# Side-chain changes in a minibinder against a PTS EIIA domain

The target is a PTS EIIA type-1 domain-containing protein from Enterococcaceae: MFSLFKKKKAALHSPTTGTLIPLSKVSDPVFAEGMMGPGVAIEPSIAEIYSPVEGTITTVFPTKHAIGIKSKNGKEILLHIGIDTVELNGEGFDIQVKEGDKVSPDTLLVRVDHSLLKAKGKASTLMVLFPEEKDLPSVQERSVSAKEEIFSLD

The starting binder is a helical miniprotein of 87 residues: MVSAKIKILILFAYDIARLPPEEREEFRRALKREMRKVSPELGEFELTEEFFEDLKRARESPEEFRKFLEKILEDPALRGALEDLLE

Predicted structure:
């Protein structure tokens, strides 16, 4: 009936609660120097990681530390949880989704045992990467809550 | 689009290369499965121990990453899929 209904808004939402930082401040140069594309990072303070976008899960790594998502507006997104966390072989990652699942910012993807990662000497830094993009809006270090909009993807 | 899928595969390979060689086999198989989803030709690329050792070196800097890409673009299976990464 109403032809003026809202267009779907494409936005990046924080997948967790913590401290948002520029990707360039991450300690691993694979991420900080943009080798996997631009992105942002969050130092998490809670276990829960939600989808940063509305979309579809395209992959869940066998070691559960990385998750690929295709957004509804066609952007490829890669969540990489922690640094060198492949070595945990899935320990500490309670995955809630599988390839093909439709997701939204309210969808829990994984719970991470940050105490275990710390005990194993692993940083818990979450990277949100856009392998197909050349650039993204700049971010400054600040607190964020899970599901909070960070910037538009339009 | 193709370059994003290739970057994701390279990241998976980076992660596998961090493992001791004796622990890589099951993840190498998983990586091959993901490569086949992208293309049958990519699924035929050999994931040798030399490949993983070269990839560990490539992780150290953008310069080493570029050298790695130039080396593997000589493989016909990868050439078309990876050319965008050199720009």
């Amino acid at each position: 009936m109403f032809s003026l209904f809202k267009k779907k808004k494409a936005a990046l939402h924080s997948p967790t609660t913590g401290t948002l930082i520029p990707l360039s401040k991450v300690s691993d140069p694979v991420f900080a120097e943009g080798m996997m594309g631009p992105g942002v990072a969050i130092e998490p303070s809670i276990a829960e990681i939600y989808s940063p976008v509305e979309g579809t899960i395209t992959t869940v790594f066998p070691t559960k530390h990385a998750i690929g998502i295709k957004s509804k507006n066609g952007k490829e997104i890669l969540l990489h949880i922690g640094i060198d966390t492949v070595e945990l072989n899935g320990e500490g990652f309670d995955i809630q989704v599988k390839e093909g699942d439709k997701v939204s910012p309210d969808t829990l993807l994984v719970r991470v045992d940050h105490s275990l990662l710390k005990a194993k000497g692993k940083a818990s830094t979450l990277m949100v990467l856009f392998p197909e993009e050349k650039d993204l809006p700049s971010v400054q270090e600040r607190s964020v809550s899970a599901k909070e909009e960070i910037f538009s993807l339009d | 689009m193709v370059s994003a899928k290739i970057k994701i595969l390279i990241l998976f390979a980076y992660d596998i290369a961090r493992l001791p060689p004796e622990e890589r086999e099951e993840f190498r198989r998983a990586l091959k499965r993901e490569m086949r989803k992208v293309s049958p030709e990519l699924g035929e690329f050999e994931l040798t121990e030399e490949f993983f050792e070269d990839l560990k070196r490539a992780r150290e800097s953008p310069e080493e990453f570029r050298k790695f890409l130039e080396k593997i673009l000589e493989d016909p299976a990868l050439r078309g899929a990876l050319e965008d990464l050199l720009e």

The site centres on the target's His65 and His80, flanked by nonpolar residues that include Val30, Phe31, Met35, Met36, Phe61, Pro62, Leu78 and Val86. Its rim is acidic, carrying Asp28, Glu33, Glu76, Asp84, Glu87 and Glu132. The binder lays its first helix across this surface, while its other helices touch the margins.

All structures and binding effects described here are computed, and none has been measured in a laboratory. Each mutant is made from and compared with the working design, the best variant up to that point.

## Pro62→Ala

Binder Pro62, in helix 5, rests against the target's Glu33. Changing it to alanine is predicted to be beneficial, and the mutant becomes the working design. Ala62 keeps that contact and adds target Met35, while binder Tyr14 and Phe65 reach target Asp28 and Val30, respectively. A closer fit along this edge may account for the gain.

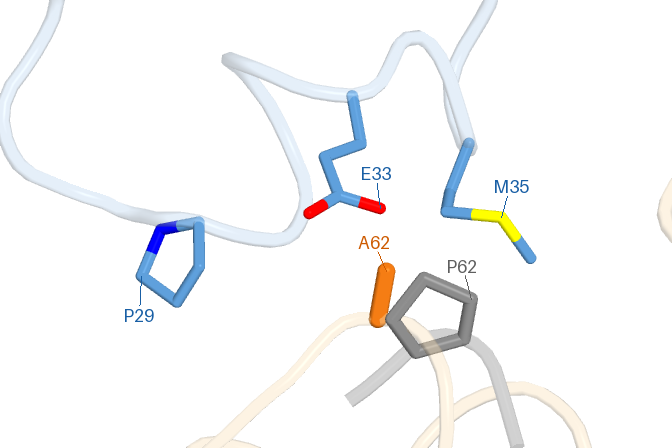
Pro62→Ala, with the old side chain in gray, the new one in orange, and target Pro29, Glu33 and Met35 in blue. Dashes in these pictures mark polar contacts in a single prediction; the description keeps to bonds found in a majority of the models.

## Ile8→Met

In helix 1, binder Ile8 lies against the ring of target Phe61. Methionine here is predicted to be neutral and is not kept. It touches target Thr59 instead, apparently trading one packing contact for another of similar value.

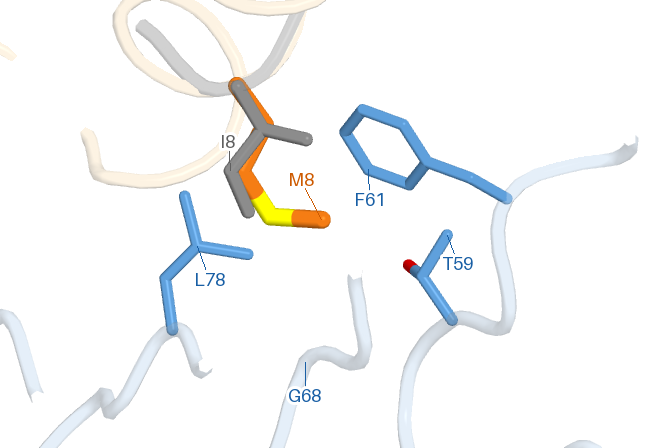
Ile8→Met beside target Thr59, Phe61 and Leu78.

## Asp15→Thr

Binder Asp15, also in helix 1, hydrogen-bonds to target His65 and His80 and touches Val86. The change to threonine is predicted to be strongly deleterious, so aspartate stays. The mutant cannot be placed reliably on the target. A short, uncharged side chain with a single hydroxyl is probably unable to bridge the histidines as a carboxylate does.

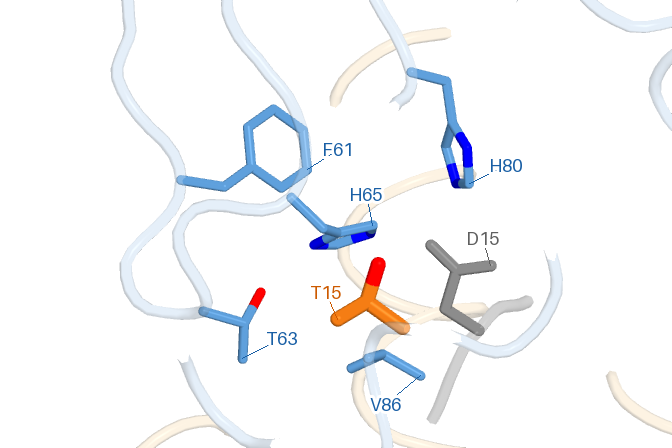
Asp15→Thr with target residues including His65, His80 and Val86.

## Lys7→Glu and Phe65→Val

Binder Lys7, in helix 1, touches target Pro131 and hydrogen-bonds to its backbone; binder Phe65, in helix 5, covers target Val30, Met35 and Met36. Introducing glutamate and valine together is predicted to be deleterious, and neither is retained.

Glu7 still touches Pro131 but loses the hydrogen bond, and Val65 reaches only Met35. Among other losses, binder Arg59 gives up its salt bridge to target Asp84. Either a missing hydrogen-bond donor or reduced nonpolar cover could be responsible, and the pair does not separate them.

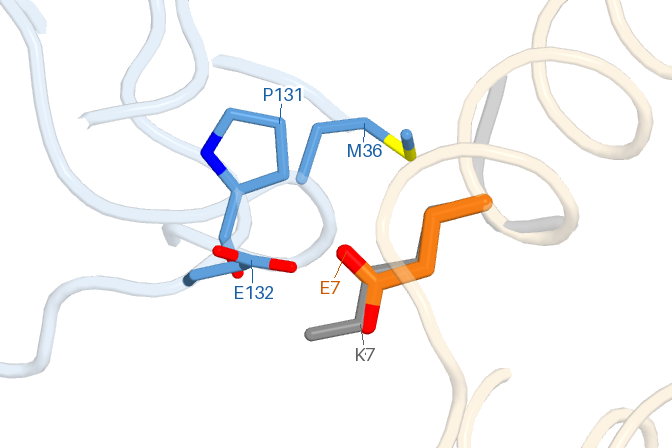
Lys7→Glu near target Met36, Pro131 and Glu132.

## Phe27→Asp

From helix 2, binder Phe27 contacts target Thr63 and Asn89. Its replacement by aspartate is predicted to make little difference, leaving the working design unchanged. Asp27 meets target Pro62 instead. The contacts do not explain why so large a chemical change is tolerated.

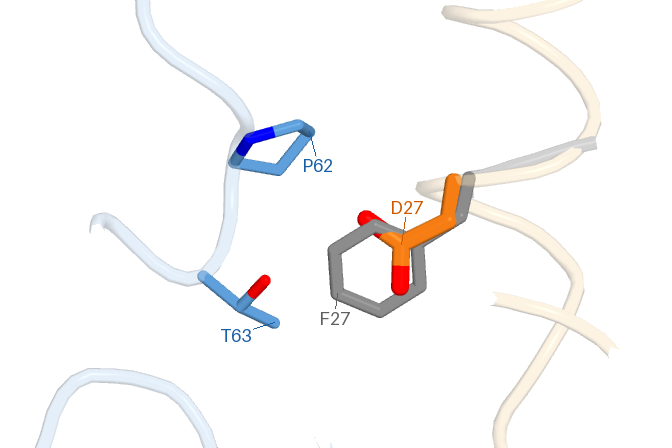
Phe27→Asp by target Pro62 and Thr63, with the old binder superimposed on the new pose.

## Leu19→Met

Binder Leu19 sits in the loop after helix 1, against target Val86 and Glu87. The methionine mutant is predicted to be deleterious and is set aside. Met19 keeps only the Glu87 contact, which suggests that branched leucine fits this spot better than a slender, flexible chain.

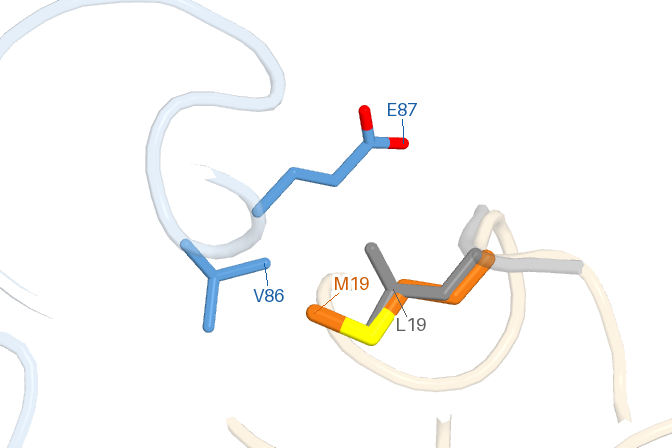
Leu19→Met next to target Val86 and Glu87.

## Phe12→Tyr

Binder Phe12, in helix 1, leans on target Phe61 and Pro62. Adding a hydroxyl to make tyrosine is predicted to be neutral, and phenylalanine remains. Tyr12 has the same partners and forms no hydrogen bond to the target, so the shared aromatic ring seems to do the work.

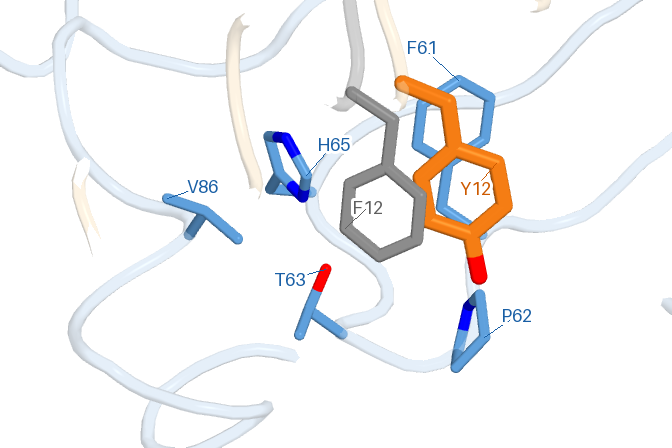
Phe12→Tyr with target Phe61, Pro62 and their neighbours.

## Ile8→Arg

This mutant places arginine where binder Ile8 meets target Phe61. The change is predicted to be beneficial and joins the working design. Arg8 runs along target Thr59 and Leu78 and forms a salt bridge with Glu76, while binder Leu11 takes up the Phe61 contact. Methionine also reaches Thr59, without predicted benefit, so the likely advantage is a long chain that ends in a positive charge at the acidic rim.

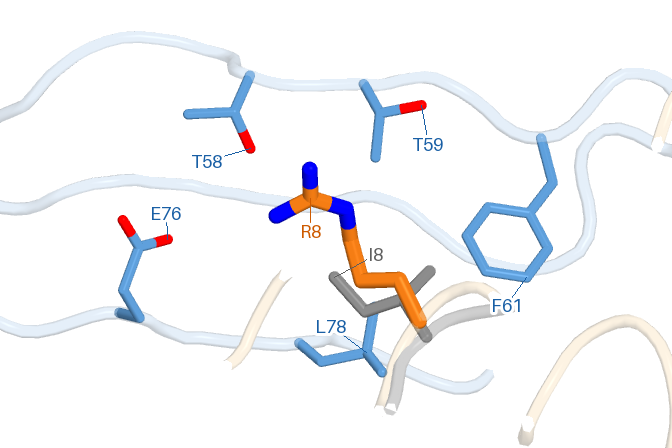
Ile8→Arg among target Thr59, Phe61, Glu76 and Leu78.

## Ser3→Lys

Ser3, in the binder's N-terminal loop, only grazes target Glu132. Lysine is predicted to have no appreciable effect and is not adopted. Its contact with Glu132 is just as marginal, suggesting that a positive charge gains little merely by lying near an acid.

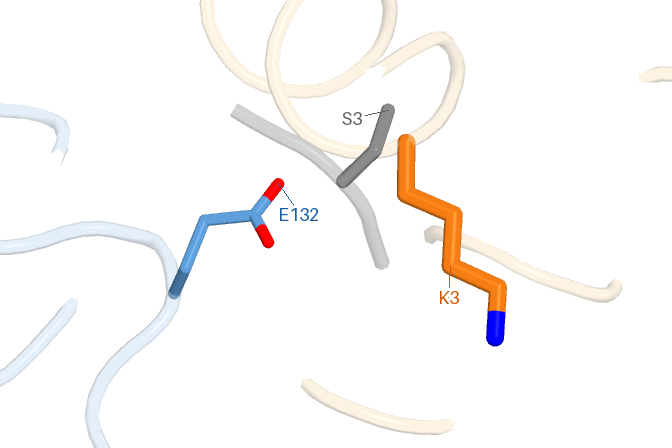
Ser3→Lys and target Glu132.

## Leu85→Trp

Binder Leu85, in helix 6, makes no lasting contact with the target. Tryptophan at this position is predicted to be beneficial and is carried forward. Trp85 lies against target Met35 and Met36 and hydrogen-bonds to the Met35 backbone. The large indole probably spans a gap that leucine cannot, offering a flat face to the methionines and an NH group to the main chain.

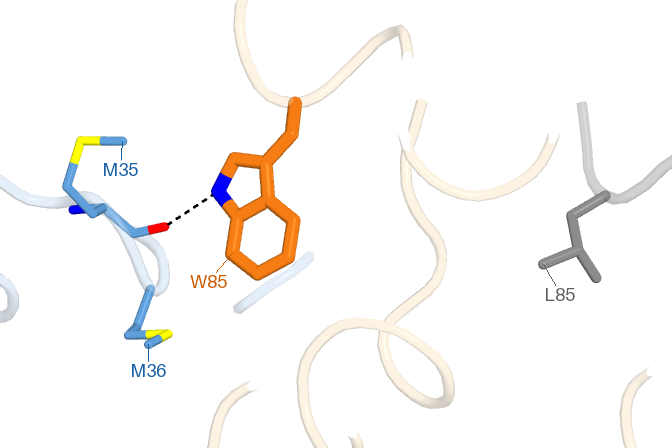
Leu85→Trp by target Met35 and Met36, with the old binder overlaid on the new pose.

## Leu69→Trp

In helix 5, binder Leu69 just brushes target Met35. The change to tryptophan is predicted to be strongly deleterious, and the working design keeps leucine. Trp69 finds no stable partner on the target, and binder Arg8, Tyr14 and Asp15 lose packing against target Thr59, Met36 and His80, respectively. The extra bulk may crowd the binder's own helices and disturb the seating of helix 1.

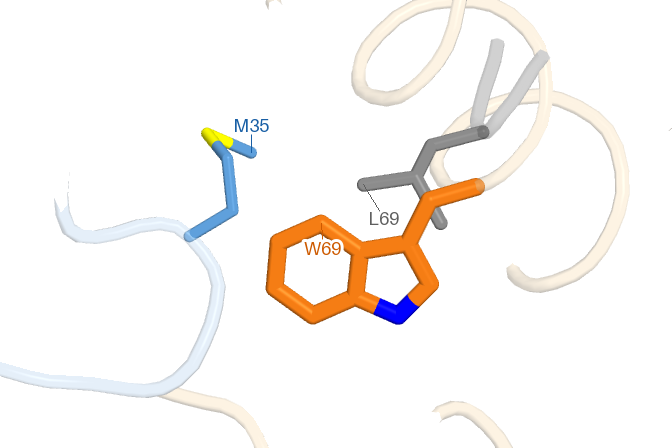
Leu69→Trp and target Met35.

## Phe27→Val

In the current working design, binder Phe27 spans target Pro62, Thr63 and Asn89. Valine is predicted to be deleterious and is dropped. Val27 reaches only Thr63, although binder Ala30 now touches Pro62. Lost size alone is an unlikely explanation, given the neutral aspartate mutant. Valine's β-branching, which suits helices poorly and limits its reach, may contribute.

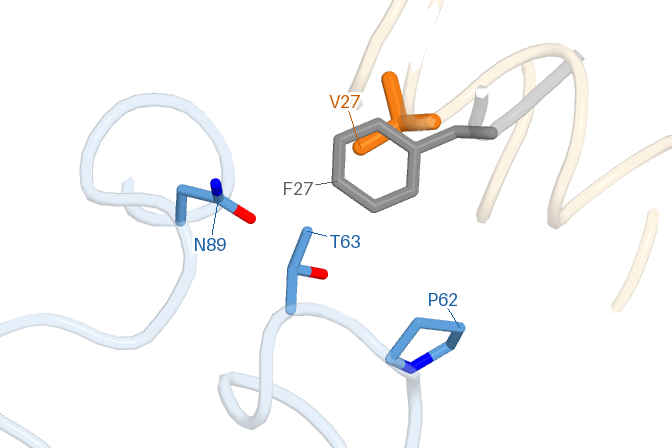
Phe27→Val near target Pro62, Thr63 and Asn89.

## Asp15→Leu

Leucine replaces binder Asp15, the hydrogen-bond partner of target His65 and His80, with a nonpolar side chain of similar shape. The predicted effect is strongly deleterious, and the change is rejected. No trustworthy bound arrangement emerges. As with threonine, the likely cause is loss of the carboxylate, leaving the histidines without their polar partner.

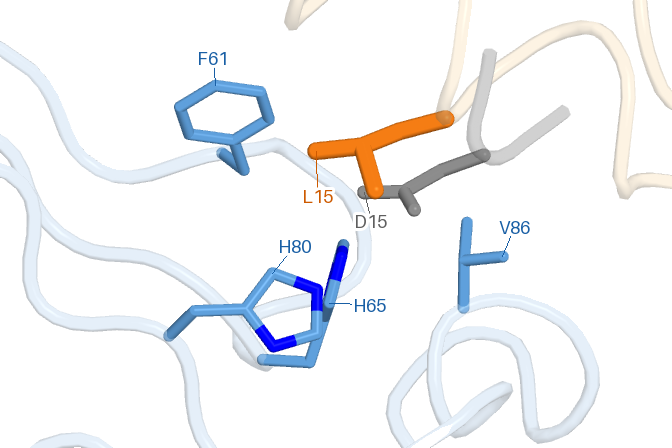
Asp15→Leu with target Phe61, His65, His80 and Val86.

## Asp15→Glu

Glutamate lengthens the same histidine-facing binder residue by one methylene. This change is predicted to be neutral, so Asp15 stays. Glu15 preserves the hydrogen bonds to target His65 and His80, though binder Leu11 and Tyr14 lose some packing. Taken together, the mutants at this position suggest that the carboxylate matters more than the exact chain length.

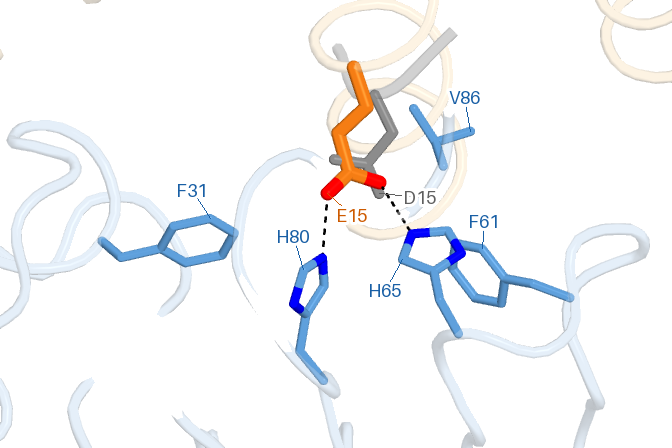
Asp15→Glu amid target Phe31, Phe61, His65, His80 and Val86.

## Phe27→Leu and Ala30→Tyr

Both changes fall in binder helix 2, where Phe27 touches target Pro62, Thr63 and Asn89 and Ala30 has no consistent target contact. Leucine and tyrosine together are predicted to be beneficial, and both enter the working design.

Leu27 retains Pro62 and Thr63, and Tyr30 also settles against Pro62. Aromatic rings often pair well with proline, so fuller cover of this target loop is a plausible reason. Neither change is examined alone, and the credit belongs to the pair.

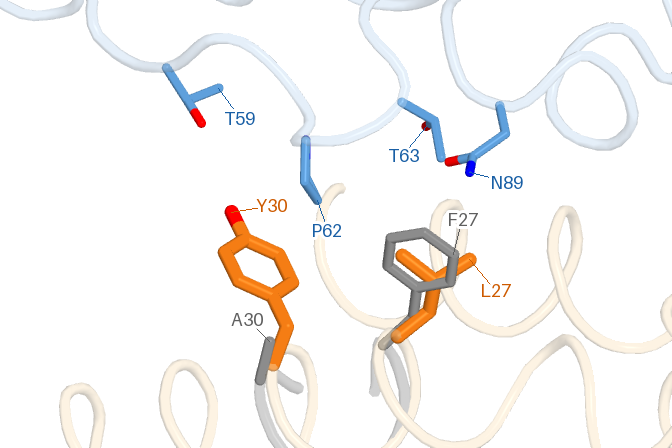
Phe27→Leu and Ala30→Tyr with target Thr59, Pro62, Thr63 and Asn89.

## Val2→Arg

Val2, in the binder's N-terminal loop, makes glancing contact with target Pro131 and Glu132. Arginine is predicted to be neutral and is not taken up. Arg2 itself holds no steady contact. Binder Ser3 and Lys7 gain polar links to Glu132 while packing is lost elsewhere, and these shifts may cancel.

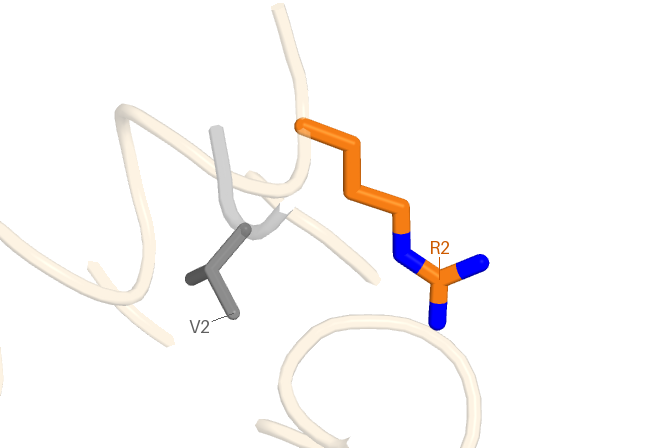
Val2→Arg, with the old binder superimposed on the new pose and no target residue near enough to show.

## Ala62→Pro

This change restores the starting proline where binder Ala62 touches target Glu33 and Met35. The reversal is predicted to be neutral, and alanine is retained. Binder Pro62 now reaches target Pro29 and Met35 as well as Glu33. Alanine's earlier advantage therefore seems to depend on context, perhaps fading once proline can also contact Met35.

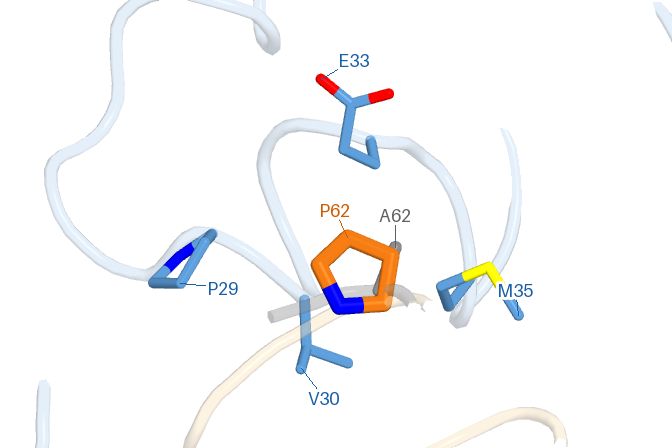
Ala62→Pro beside target Pro29, Val30, Glu33 and Met35.

## Leu11→His

Binder Leu11 projects from helix 1 toward target Phe31, Met36, Leu78 and His80. Histidine is predicted to leave binding about the same, so leucine stays. His11 keeps only Met36 and Leu78. New polar links from binder Ser3 and Lys7 to target Glu132 might compensate, but they also appear in unrelated mutants, leaving the tolerance largely unexplained.

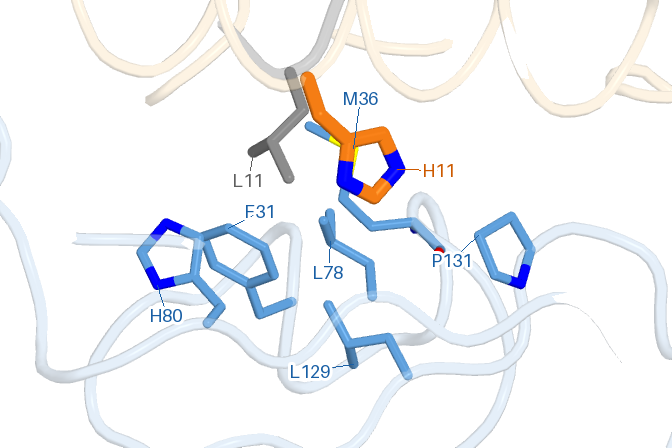
Leu11→His with target residues including Phe31, Met36, Leu78 and His80.

## The resulting design

The best design overall combines Ile8→Arg, Phe27→Leu, Ala30→Tyr, Pro62→Ala and Leu85→Trp. It is predicted to be a large improvement on the starting binder, and its interface is modelled with confidence.

Its sequence is: MVSAKIKRLILFAYDIARLPPEEREELRRYLKREMRKVSPELGEFELTEEFFEDLKRARESAEEFRKFLEKILEDPALRGALEDWLE

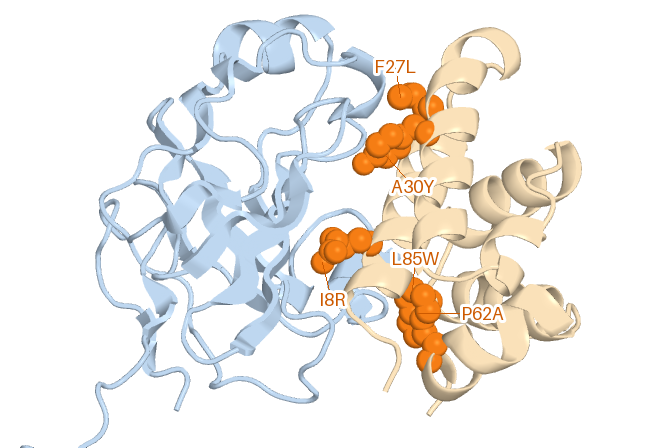
The final complex, with the target in pale blue, the binder in pale orange and the side chains that differ from the start as orange spheres.

## What this target wants from a binder

Above all, the predictions favour a carboxylate at binder position 15, either aspartate or glutamate, facing target His65 and His80. Along the same helix, they favour arginine at position 8 to reach target Glu76. Position 12 accepts phenylalanine or tyrosine against target Phe61 and Pro62, and position 11 accepts leucine or histidine. Binder Arg18 and Arg59 also pair with the acidic rim in the model, though no mutant tests them.

On the flanks, the predictions favour broad side chains that reach the target's nonpolar patches: tryptophan at binder position 85 over target Met35 and Met36, and leucine at 27 together with tyrosine at 30 around target Pro62. Alanine at binder position 62 helps in the starting context but is later interchangeable with proline.

The predictions weigh most heavily against threonine or leucine at binder position 15 and tryptophan at 69. They also disfavour methionine at 19, valine at 27, and glutamate at 7 combined with valine at 65. Extra positive charge at positions 2 and 3 brings no predicted gain: added charge or bulk is favoured where it meets a specific partner on the target.